# Swaps in an antibody Fv against a Polaromonas YdcH family protein

The target was a YdcH family protein from Polaromonas: MILNHSSPQRLLIQLKIEHADLNALADKAVHAPHIDELLIKRLKKRRLQLRDRISRLETSLMPIEPA

The starting Fv, numbered sequentially along each chain, was: VH: QVQLQETGGGLVQPGGSMKISCVTSGFTLSDFVMSWVRQSPGKGLEWVAEINIEDNGYTTYYAPSVKGRFTVSRDDSQNMVYLQMNNLRAEDTGIYYCAQTGLLLPTLLYWGQGTTVTVSS VL: DIVLTQTPLTLPVSPGQRATISCRASQSDNPSNVYAINWYQQKPGQPPKLLVHADSNLASGVPARFSGSGSGTDFTLTIHPVEPEDFATYYCQQGLELPITFGGGTKLEIK

Predicted structure:
Amino acid sequence: MILNHSSPQRLLIQLKIEHADLNALADKAVHAPHIDELLIKRLKKRRLQLRDRISRLETSLMPIEPA
Amino acid sequence: QVQLQETGGGLVQPGGSMKISCVTSGFTLSDFVMSWVRQSPGKGLEWVAEINIEDNGYTTYYAPSVKGRFTVSRDDSQNMVYLQMNNLRAEDTGIYYCAQTGLLLPTLLYWGQGTTVTVSS
Amino acid sequence: DIVLTQTPLTLPVSPGQRATISCRASQSDNPSNVYAINWYQQKPGQPPKLLVHADSNLASGVPARFSGSGSGTDFTLTIHPVEPEDFATYYCQQGLELPITFGGGTKLEIK
């Protein structure tokens, strides 16, 4: 209920959605009839940034193992 | 549940100034790019401005029609986004929406109800 | 700037029929013809609502009777079967490059 502001699971879902959309867009760009290398570079950079953000968020959500 | 509520619209004379606000709830504002989009009968939907998150330097971008006159800002601790509008013109008249935008793709995920700005003598 | 041209401007259909709305992207300075198209629905007195992102992916809670498709410069939103609650104005939007631009809208009307 009150967790709407502190629901990192919903953010993770959104980031994974954007990652999938960005993958599809990057694939479209590399298969375009006229290659735009600057666009491809920008899309690959955005994809890496998003993957890194997803990884950090997933790590922060993992249970801490008992000692 | 994502909620966005714009406030501060009204009537203003050409050349005047106005600041409109967006109160957010139901999500962590600091995680999202935020945009302003306006709508008028003559121009339809028109993107106005965006403001990025702190991790990306709070970078701002503006439509050419408003650049130099409008300033977007945010206060993540207060769940607020602002649009300062200066040197207003008749063509700035419309409904102004605040929108939660995707982090790396500019998809307008959720929109507020809008606040009406009328620029008229 | 990327110009999005929507056709038709007004689309009269009866409930149960198929509605197809077109969005064509054009610009002289995008030789790759790579676009990302989102679709929004707007009912009177309400803000737009996201229906489709990245050409063909339905937003959460959007019924399967909506579908988006397209390639190159030509994109479509299809509604089949049209339901009474679908009568609204539909906008396409490109968001690959700034400035973000919208189509002029297509009003889906009861026939």
């Amino acid at each position: 209920m009150i967790l709407n502001h502190s629901s990192p699971q919903r953010l993770l879902i959104q980031l994974k959605i954007e990652h999938a959309d960005l993958n599809a867009l990057a694939d479209k760009a590399v298969h375009a009839p006229h290659i735009d290398e600057l666009l491809i570079k920008r899309l690959k950079k955005r994809r890496l940034q998003l993957r890194d953000r997803i990884s950090r968020l997933e790590t922060s959500l993992m249970p801490i193992e008992p000692a | 549940q994502v909620q966005l509520q714009e406030t501060g619209g009204g009537l203003v004379q050409p050349g005047g100034s106005m600041k409109i606000s967006c109160v957010t709830s139901g999500f962590t504002l600091s995680d999202f790019v935020m945009s302003w989009v306006r709508q008028s009968p003559g121009k339809g939907l028109e993107w106005v401005a965006e403001i990025n998150i702190e991790d990306n330097g709070y970078t701002t971008y503006y439509a050419p029609s408003v650049k130099g006159r409008f300033t977007v800002s945010r206060d993540d601790s207060q769940n607020m986004v602002y649009l300062q509008m200066n040197n207003l013109r008749a063509e700035d008249t419309g409904i102004y929406y605040c929108a939660q935008t995707g982090l790396l793709l500019p998809t307008l995920l959720y929109w507020g109800q809008g606040t009406t700005v009328t620029v008229s003598s | 700037d990327i110009v999005l041209t929507q056709t038709p401007l007004t689309l009269p259909v009866s409930p149960g029929q198929r509605a197809t709305i077109s969005c064509r992207a054009s610009q002289s300075d995008n030789p790759s013809n790579v676009y990302a198209i989102n679709w929004y629905q707007q009912k009177p007195g309400q803000p737009p609502k996201l229906l489709v992102h990245a050409d063909s992916n339905l937003a959460s809670g959007v019924p399967a009777r909506f579908s988006g498709s397209g390639s190159g410069t030509d994109f479509t939103l299809t509604i089949h079967p049209v339901e009474p609650e679908d009568f609204a104005t539909y906008y396409c939007q490109q968001g690959l490059e700034l400035p973000i631009t919208f189509g002029g809208g297509t009003k889906l009307e009861i026939k």

All structures and binding outcomes here were computed predictions, and none was measured experimentally.

## 1. VH L103I and VL S32K

Pairing VH L103I with VL S32K reduced predicted binding. VH L103, in CDR-H3, had lain against target L15 and R53. Isoleucine kept L15 and the backbone hydrogen bond to target E18, but traded R53 for L11 and Q14. In CDR-L1, VL K32 found no stable partner, and VL V34 lost target L39. Either swap could have been responsible.

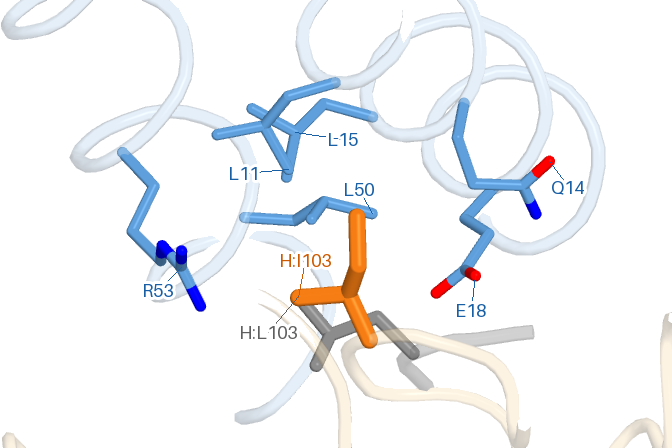
VH L103I is shown with the old side chain gray, the new one orange, and target L11, Q14, L15, E18 and R53 blue. In every panel, a dashed line is a polar contact in that particular model; only those that persist from model to model count as bonds in the text.

## 2. VH D31L and VL Y35H

VH D31L with VL Y35H gave a large predicted loss. VH D31, in CDR-H1, had touched target L11 and formed a salt bridge with R53, which leucine cannot do. VL Y35 had made a backbone hydrogen bond to target K28. The mutant could not be placed reliably, so its contacts were unknown.

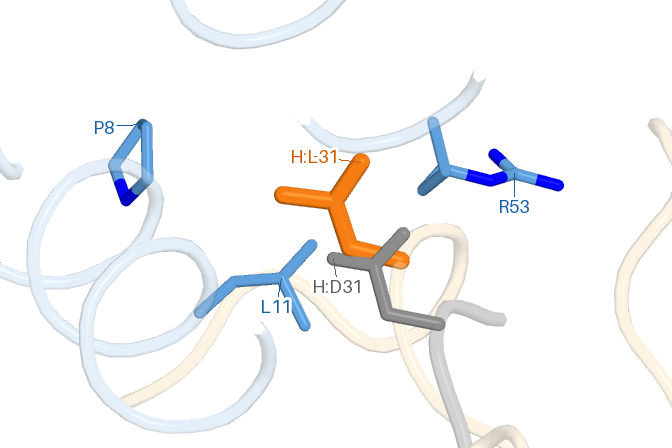
VH D31L is shown beside target P8, L11 and R53.

## 3. VH F27Y/L103D

Predicted binding fell with VH F27Y/L103D. VH D103 kept the backbone bond to target E18 but exchanged packing against L15 and R53 for a salt bridge with R46. Previously unengaged, VH position 27 now reached target S7 and R10. The Fv shifted, gaining hydrogen bonds elsewhere but breaking the one from VL N57 to target D21. The new contacts apparently did not repay those lost.

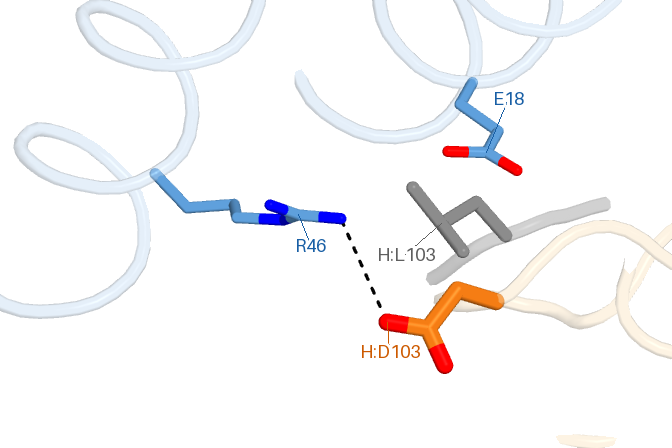
VH L103D appears with target E18 and R46, the old binder overlaid on the new pose.

## 4. VH L103N/L105Y and VL V34Y

The mutant VH L103N/L105Y with VL V34Y suffered a large predicted loss. Three aliphatic contacts were altered: VH L103 with target L15 and R53, VH L105 with target D21 and L22, and VL V34 with target A29 and L39. Added polarity or bulk may have spoiled the fit, but no dependable pose emerged to show how.

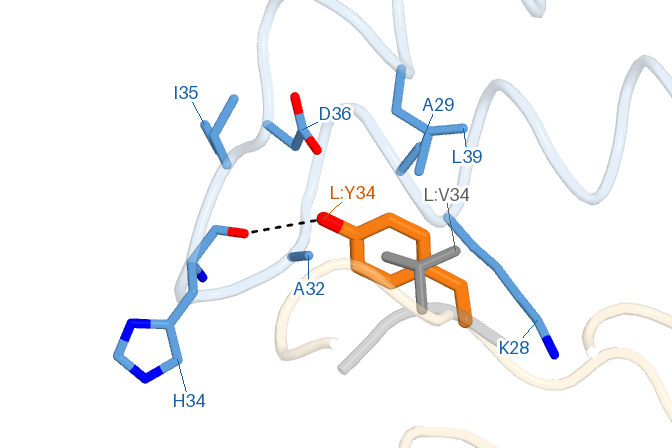
VL V34Y is shown among target K28, A29, A32 and L39.

## 5. VH D31Q and VL V34L

VH D31Q with VL V34L sharply reduced predicted binding. Glutamine removed the charge facing target R53, while leucine lengthened the side chain resting on target A29 and L39. With the binding mode uncertain, lost attraction and crowding both remained possible.

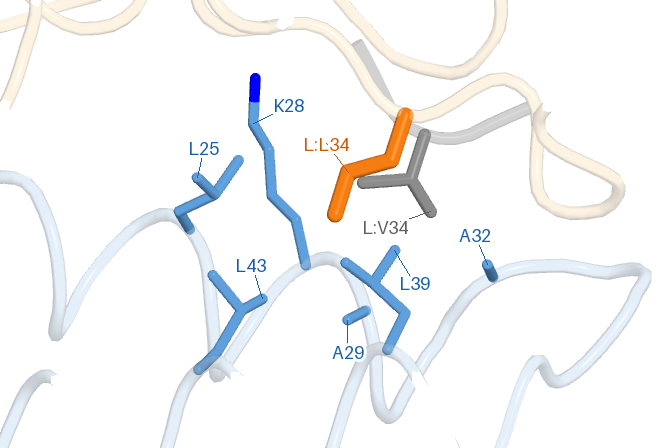
VL V34L is drawn with target L25, K28, A29 and L39.

## 6. VH T28I/F32T and VL A54V

Combining VH T28I/F32T with VL A54V produced a predicted loss. VH position 28 made no lasting contact either way, and VL V54, in CDR-L2, added target L25 to its contact with D21. VH T32, however, lost the packing that phenylalanine had supplied against target L11, a plausible cause that was not isolated.

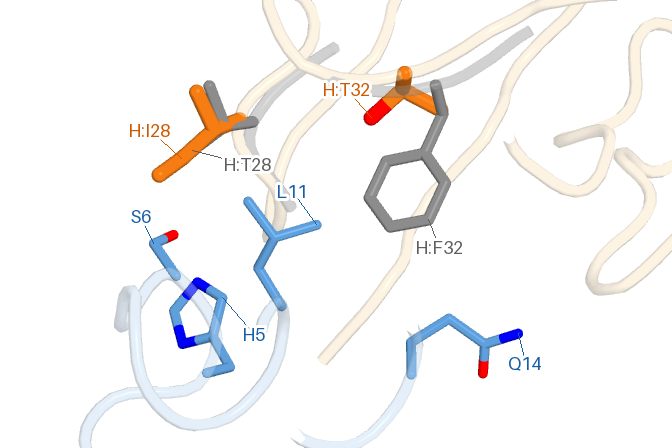
VH T28I/F32T is shown near target H5, S6, L11 and Q14.

## 7. VL H53R

On its own, VL H53R caused a large predicted loss. This framework histidine had hydrogen-bonded to target D21, whereas arginine formed a salt bridge there and leaned on target I17. These seemingly favorable contacts did not explain the result.

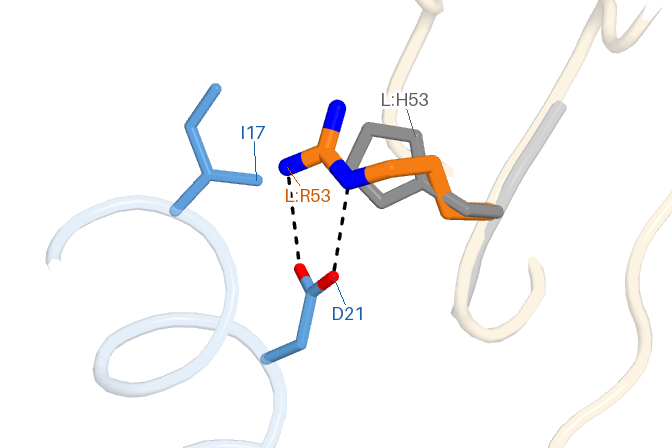
VL H53R is shown with target I17 and D21.

## 8. VL S32E/Y35F/A36G

Predicted binding dropped steeply with VL S32E/Y35F/A36G. VL F35 settled against target L25, L39 and L43, giving up the backbone bond to K28. VL G36 lost most of alanine's contact with target L25, and VL E32 had no regular partner. Although VL A54 and G70 picked up target L25 and K28, respectively, CDR-L1 may have been seated less well.

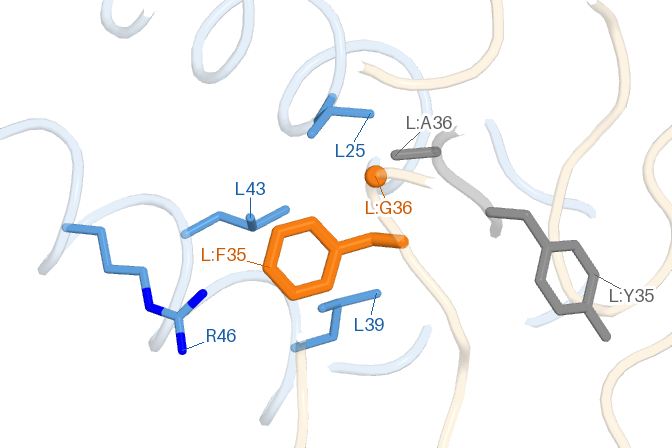
VL Y35F/A36G is drawn with target L25, L39, L43 and R46.

## 9. VH G102H

The single swap VH G102H greatly reduced predicted binding. This CDR-H3 glycine had only grazed target E18, and the mutant had no trustworthy placement. A rigid ring may have fitted poorly in the loop as it then stood.

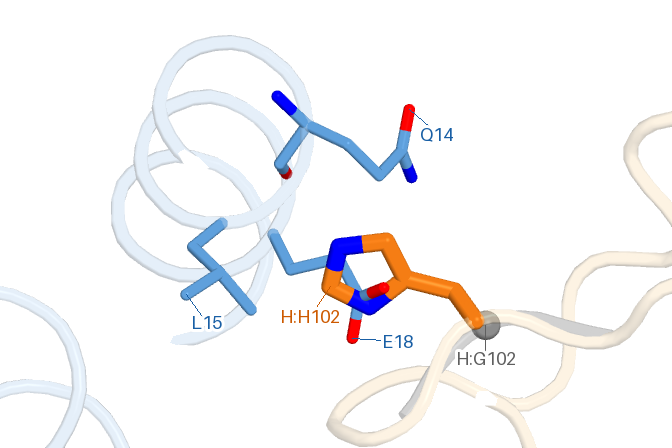
VH G102H is overlaid on the earlier pose beside target Q14, L15 and E18.

## 10. VH G26T/D31E

VH G26T/D31E improved predicted binding and became the current lead. VH T26 held no lasting contact, while VH E31 lost the salt bridge to target R53 and only brushed L11. Meanwhile, target R10 gained a hydrogen bond from VH Q3 and packing from VH F27 and F32. The benefit therefore seemed indirect, perhaps a resettling of CDR-H1, and neither swap could be credited alone.

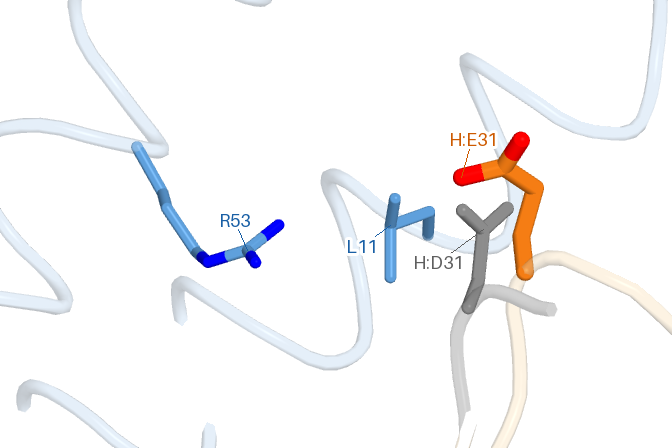
VH D31E is shown with target L11 and R53.

## 11. VL H53R

Made in the current lead, VL H53R again gave a large predicted loss. Both side chains touched target I17 and D21, with arginine turning the hydrogen bond into a salt bridge. Across the interface, however, VH Q3 and Q100 lost hydrogen bonds to target R10 and Q14, and VH L109 left target I17. Accommodating the longer side chain may have disturbed VH.

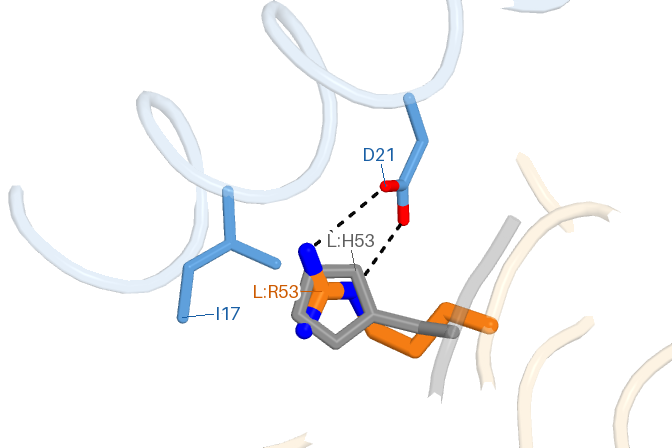
VL H53R is drawn beside target I17 and D21.

## 12. VH F27L/L103G/L109V

VH F27L/L103G/L109V strongly reduced predicted binding. VH L27 still met target R10, and VH V109 kept target I17 but lost Q14. VH G103 gave up target L15, R53 and the backbone bond to E18, while the backbone bond of VH L104 moved from target E18 to D21. This suggested that CDR-H3 had slipped along the helix.

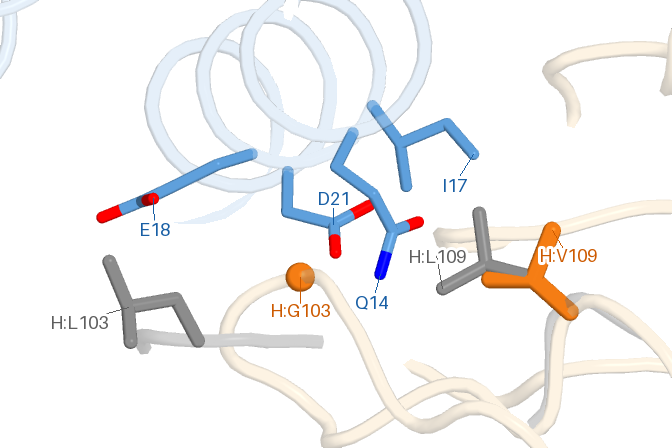
VH L103G/L109V appears with target Q14, I17, E18 and D21, the old binder overlaid on the new pose.

## 13. VH L104Q

VH L104Q brought a predicted gain and was carried forward. Glutamine preserved leucine's backbone bond to target E18 and its packing against R46 and L50, while adding a hydrogen bond to Q49. Its methylenes probably stood in for leucine, leaving the amide to satisfy a polar neighbor.

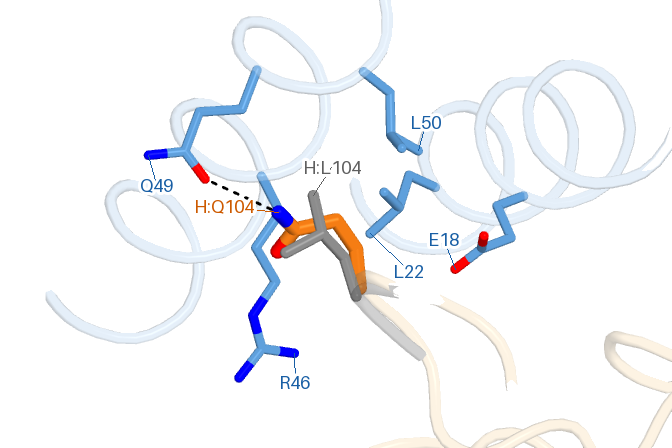
VH L104Q is shown among target E18, L22, R46, Q49 and L50.

## 14. VH G102Q/L103Y and VL A36S

With VH G102Q/L103Y and VL A36S, predicted binding improved, and all three swaps joined the current lead. VH Q102 rested against target E18, which glycine had hardly reached. VH Y103 kept the backbone bond to target E18 and the R53 contact, exchanging L15 for L50; an aromatic ring can suit both arginine and leucine.

VL S36 loosened the contact with target L25. VH E31 formed a salt bridge and a backbone bond with target R53, as VH F27 and F32 released target R10. The swaps' contributions could not be separated.

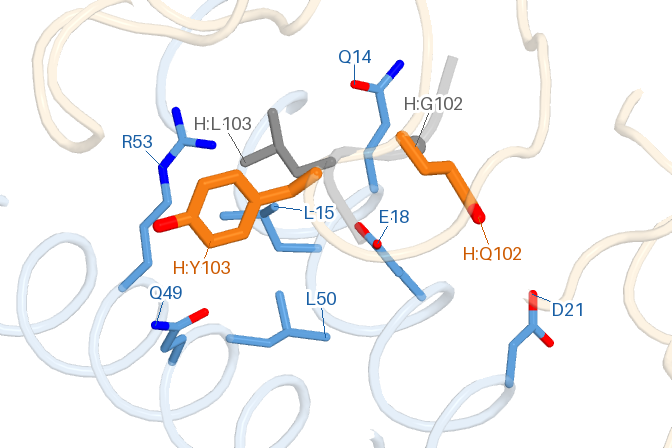
VH G102Q/L103Y is drawn with target L15, E18, L50 and R53.

## 15. VH F27A and VL P31L/D55T

VH F27A with VL P31L/D55T led to a large predicted loss. VH F27 and VL P31 had only skimmed the target, but VL D55 had formed a salt bridge with target K28. No reliable pose remained. Losing that charge pair could have mattered, as could altered loop shapes.

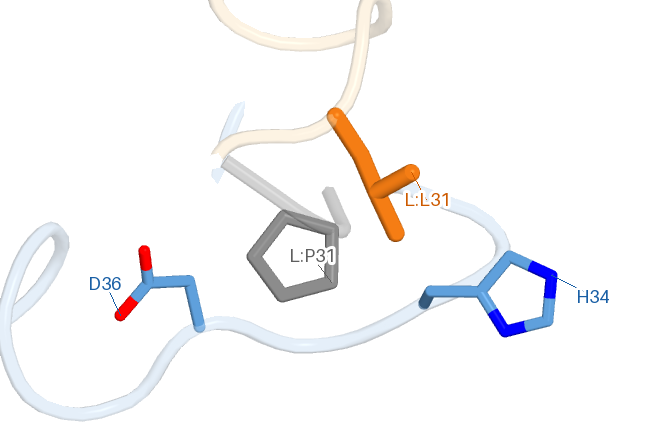
VL P31L is overlaid on the earlier pose near target H34 and D36.

## 16. VH E31D/I53M/Y110H

VH E31D/I53M/Y110H left predicted binding essentially unchanged and was not kept. The shorter VH D31 retained target L11 and the backbone bond to R53 but lost the salt bridge. VH M53, in CDR-H2, packed more fully against that arginine, and VH H110 lost a marginal contact with target Q14. These small changes may have cancelled out.

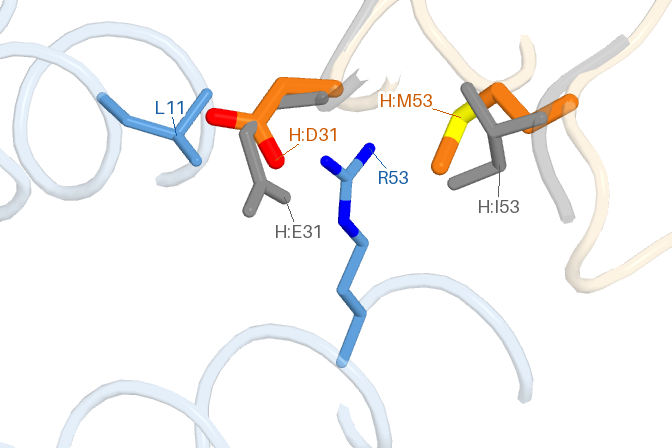
VH E31D/I53M is shown beside target L11 and R53.

## 17. VH T28S and VL H53V

Predicted binding was much reduced by VH T28S with VL H53V. VH T28 had made no consistent contact, whereas VL H53 had supplied a hydrogen bond to target D21 that valine's side chain cannot make. That made the VL swap the likelier cause, though the mutant's placement was too uncertain to tell.

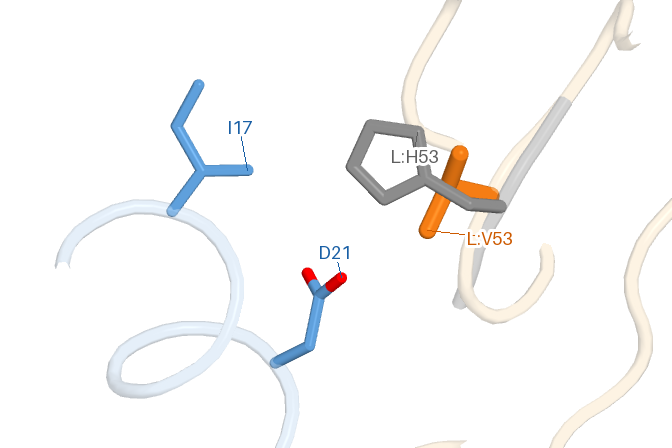
VL H53V is overlaid on the earlier pose with target I17 and D21.

## 18. VL S32E/G95R

VL S32E/G95R resulted in a large predicted loss. VL S32 had bordered the target loop carrying D36, and VL G95, in CDR-L3, had just reached target L25. Glutamate may have been repelled by target D36, or arginine may have lacked room, but there was no credible pose to examine.

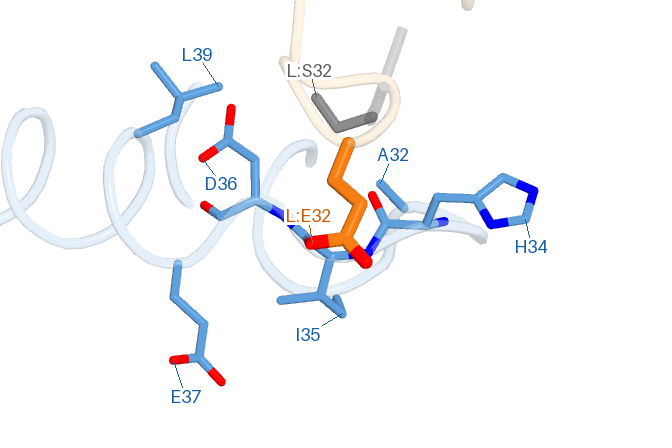
VL S32E is overlaid on the earlier pose near target A32, H34, D36, E37 and L39.

## What the predictions favored

The best design was mutant 14, carrying VH G26T/D31E/G102Q/L103Y/L104Q and VL A36S. It showed a large predicted gain over the start and a confidently modelled interface.

Its sequence was: VH: QVQLQETGGGLVQPGGSMKISCVTSTFTLSEFVMSWVRQSPGKGLEWVAEINIEDNGYTTYYAPSVKGRFTVSRDDSQNMVYLQMNNLRAEDTGIYYCAQTQYQLPTLLYWGQGTTVTVSS VL: DIVLTQTPLTLPVSPGQRATISCRASQSDNPSNVYSINWYQQKPGQPPKLLVHADSNLASGVPARFSGSGSGTDFTLTIHPVEPEDFATYYCQQGLELPITFGGGTKLEIK

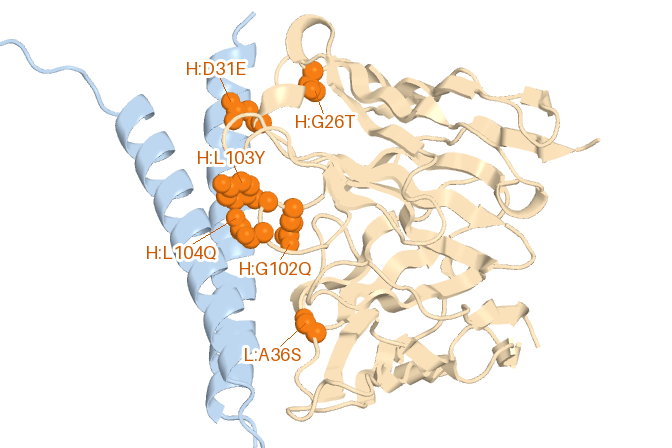
The whole final complex is shown with the target pale blue, the Fv pale orange and the side chains differing from the start as orange spheres.

CDR-H3 carried the center of the interface, with VH 103, 104 and 105 all making backbone hydrogen bonds to target E18. The predictions favored a large packing residue, leucine or tyrosine, at VH 103 against target R53. Mutants with isoleucine, aspartate, asparagine or glycine there all lost ground, though each carried other swaps. The clearest single gain was glutamine at VH 104, reaching target Q49. VH L105 covered target D21 and L22, and VH 102 accepted glutamine in combination, whereas histidine alone fared badly.

On one flank, the favored designs kept an acid at VH 31 near target R53, although the salt bridge itself was dispensable, and phenylalanine at VH 32 on target L11. On the other, VL V34 and L96 supplied aliphatic packing around target L39, VL D55 paired with target K28, and VL E97 paired with target R42 and R46. Target D21 took hydrogen bonds from VL H53 and N57.

The firmest thing to avoid was arginine at VL 53, which twice reduced predicted binding by itself despite forming a salt bridge. More tentatively, since the swaps came in groups, the predictions favored keeping VL 34 compact, leaving VL 32 uncharged and preserving the acids at VH 31 and VL 55.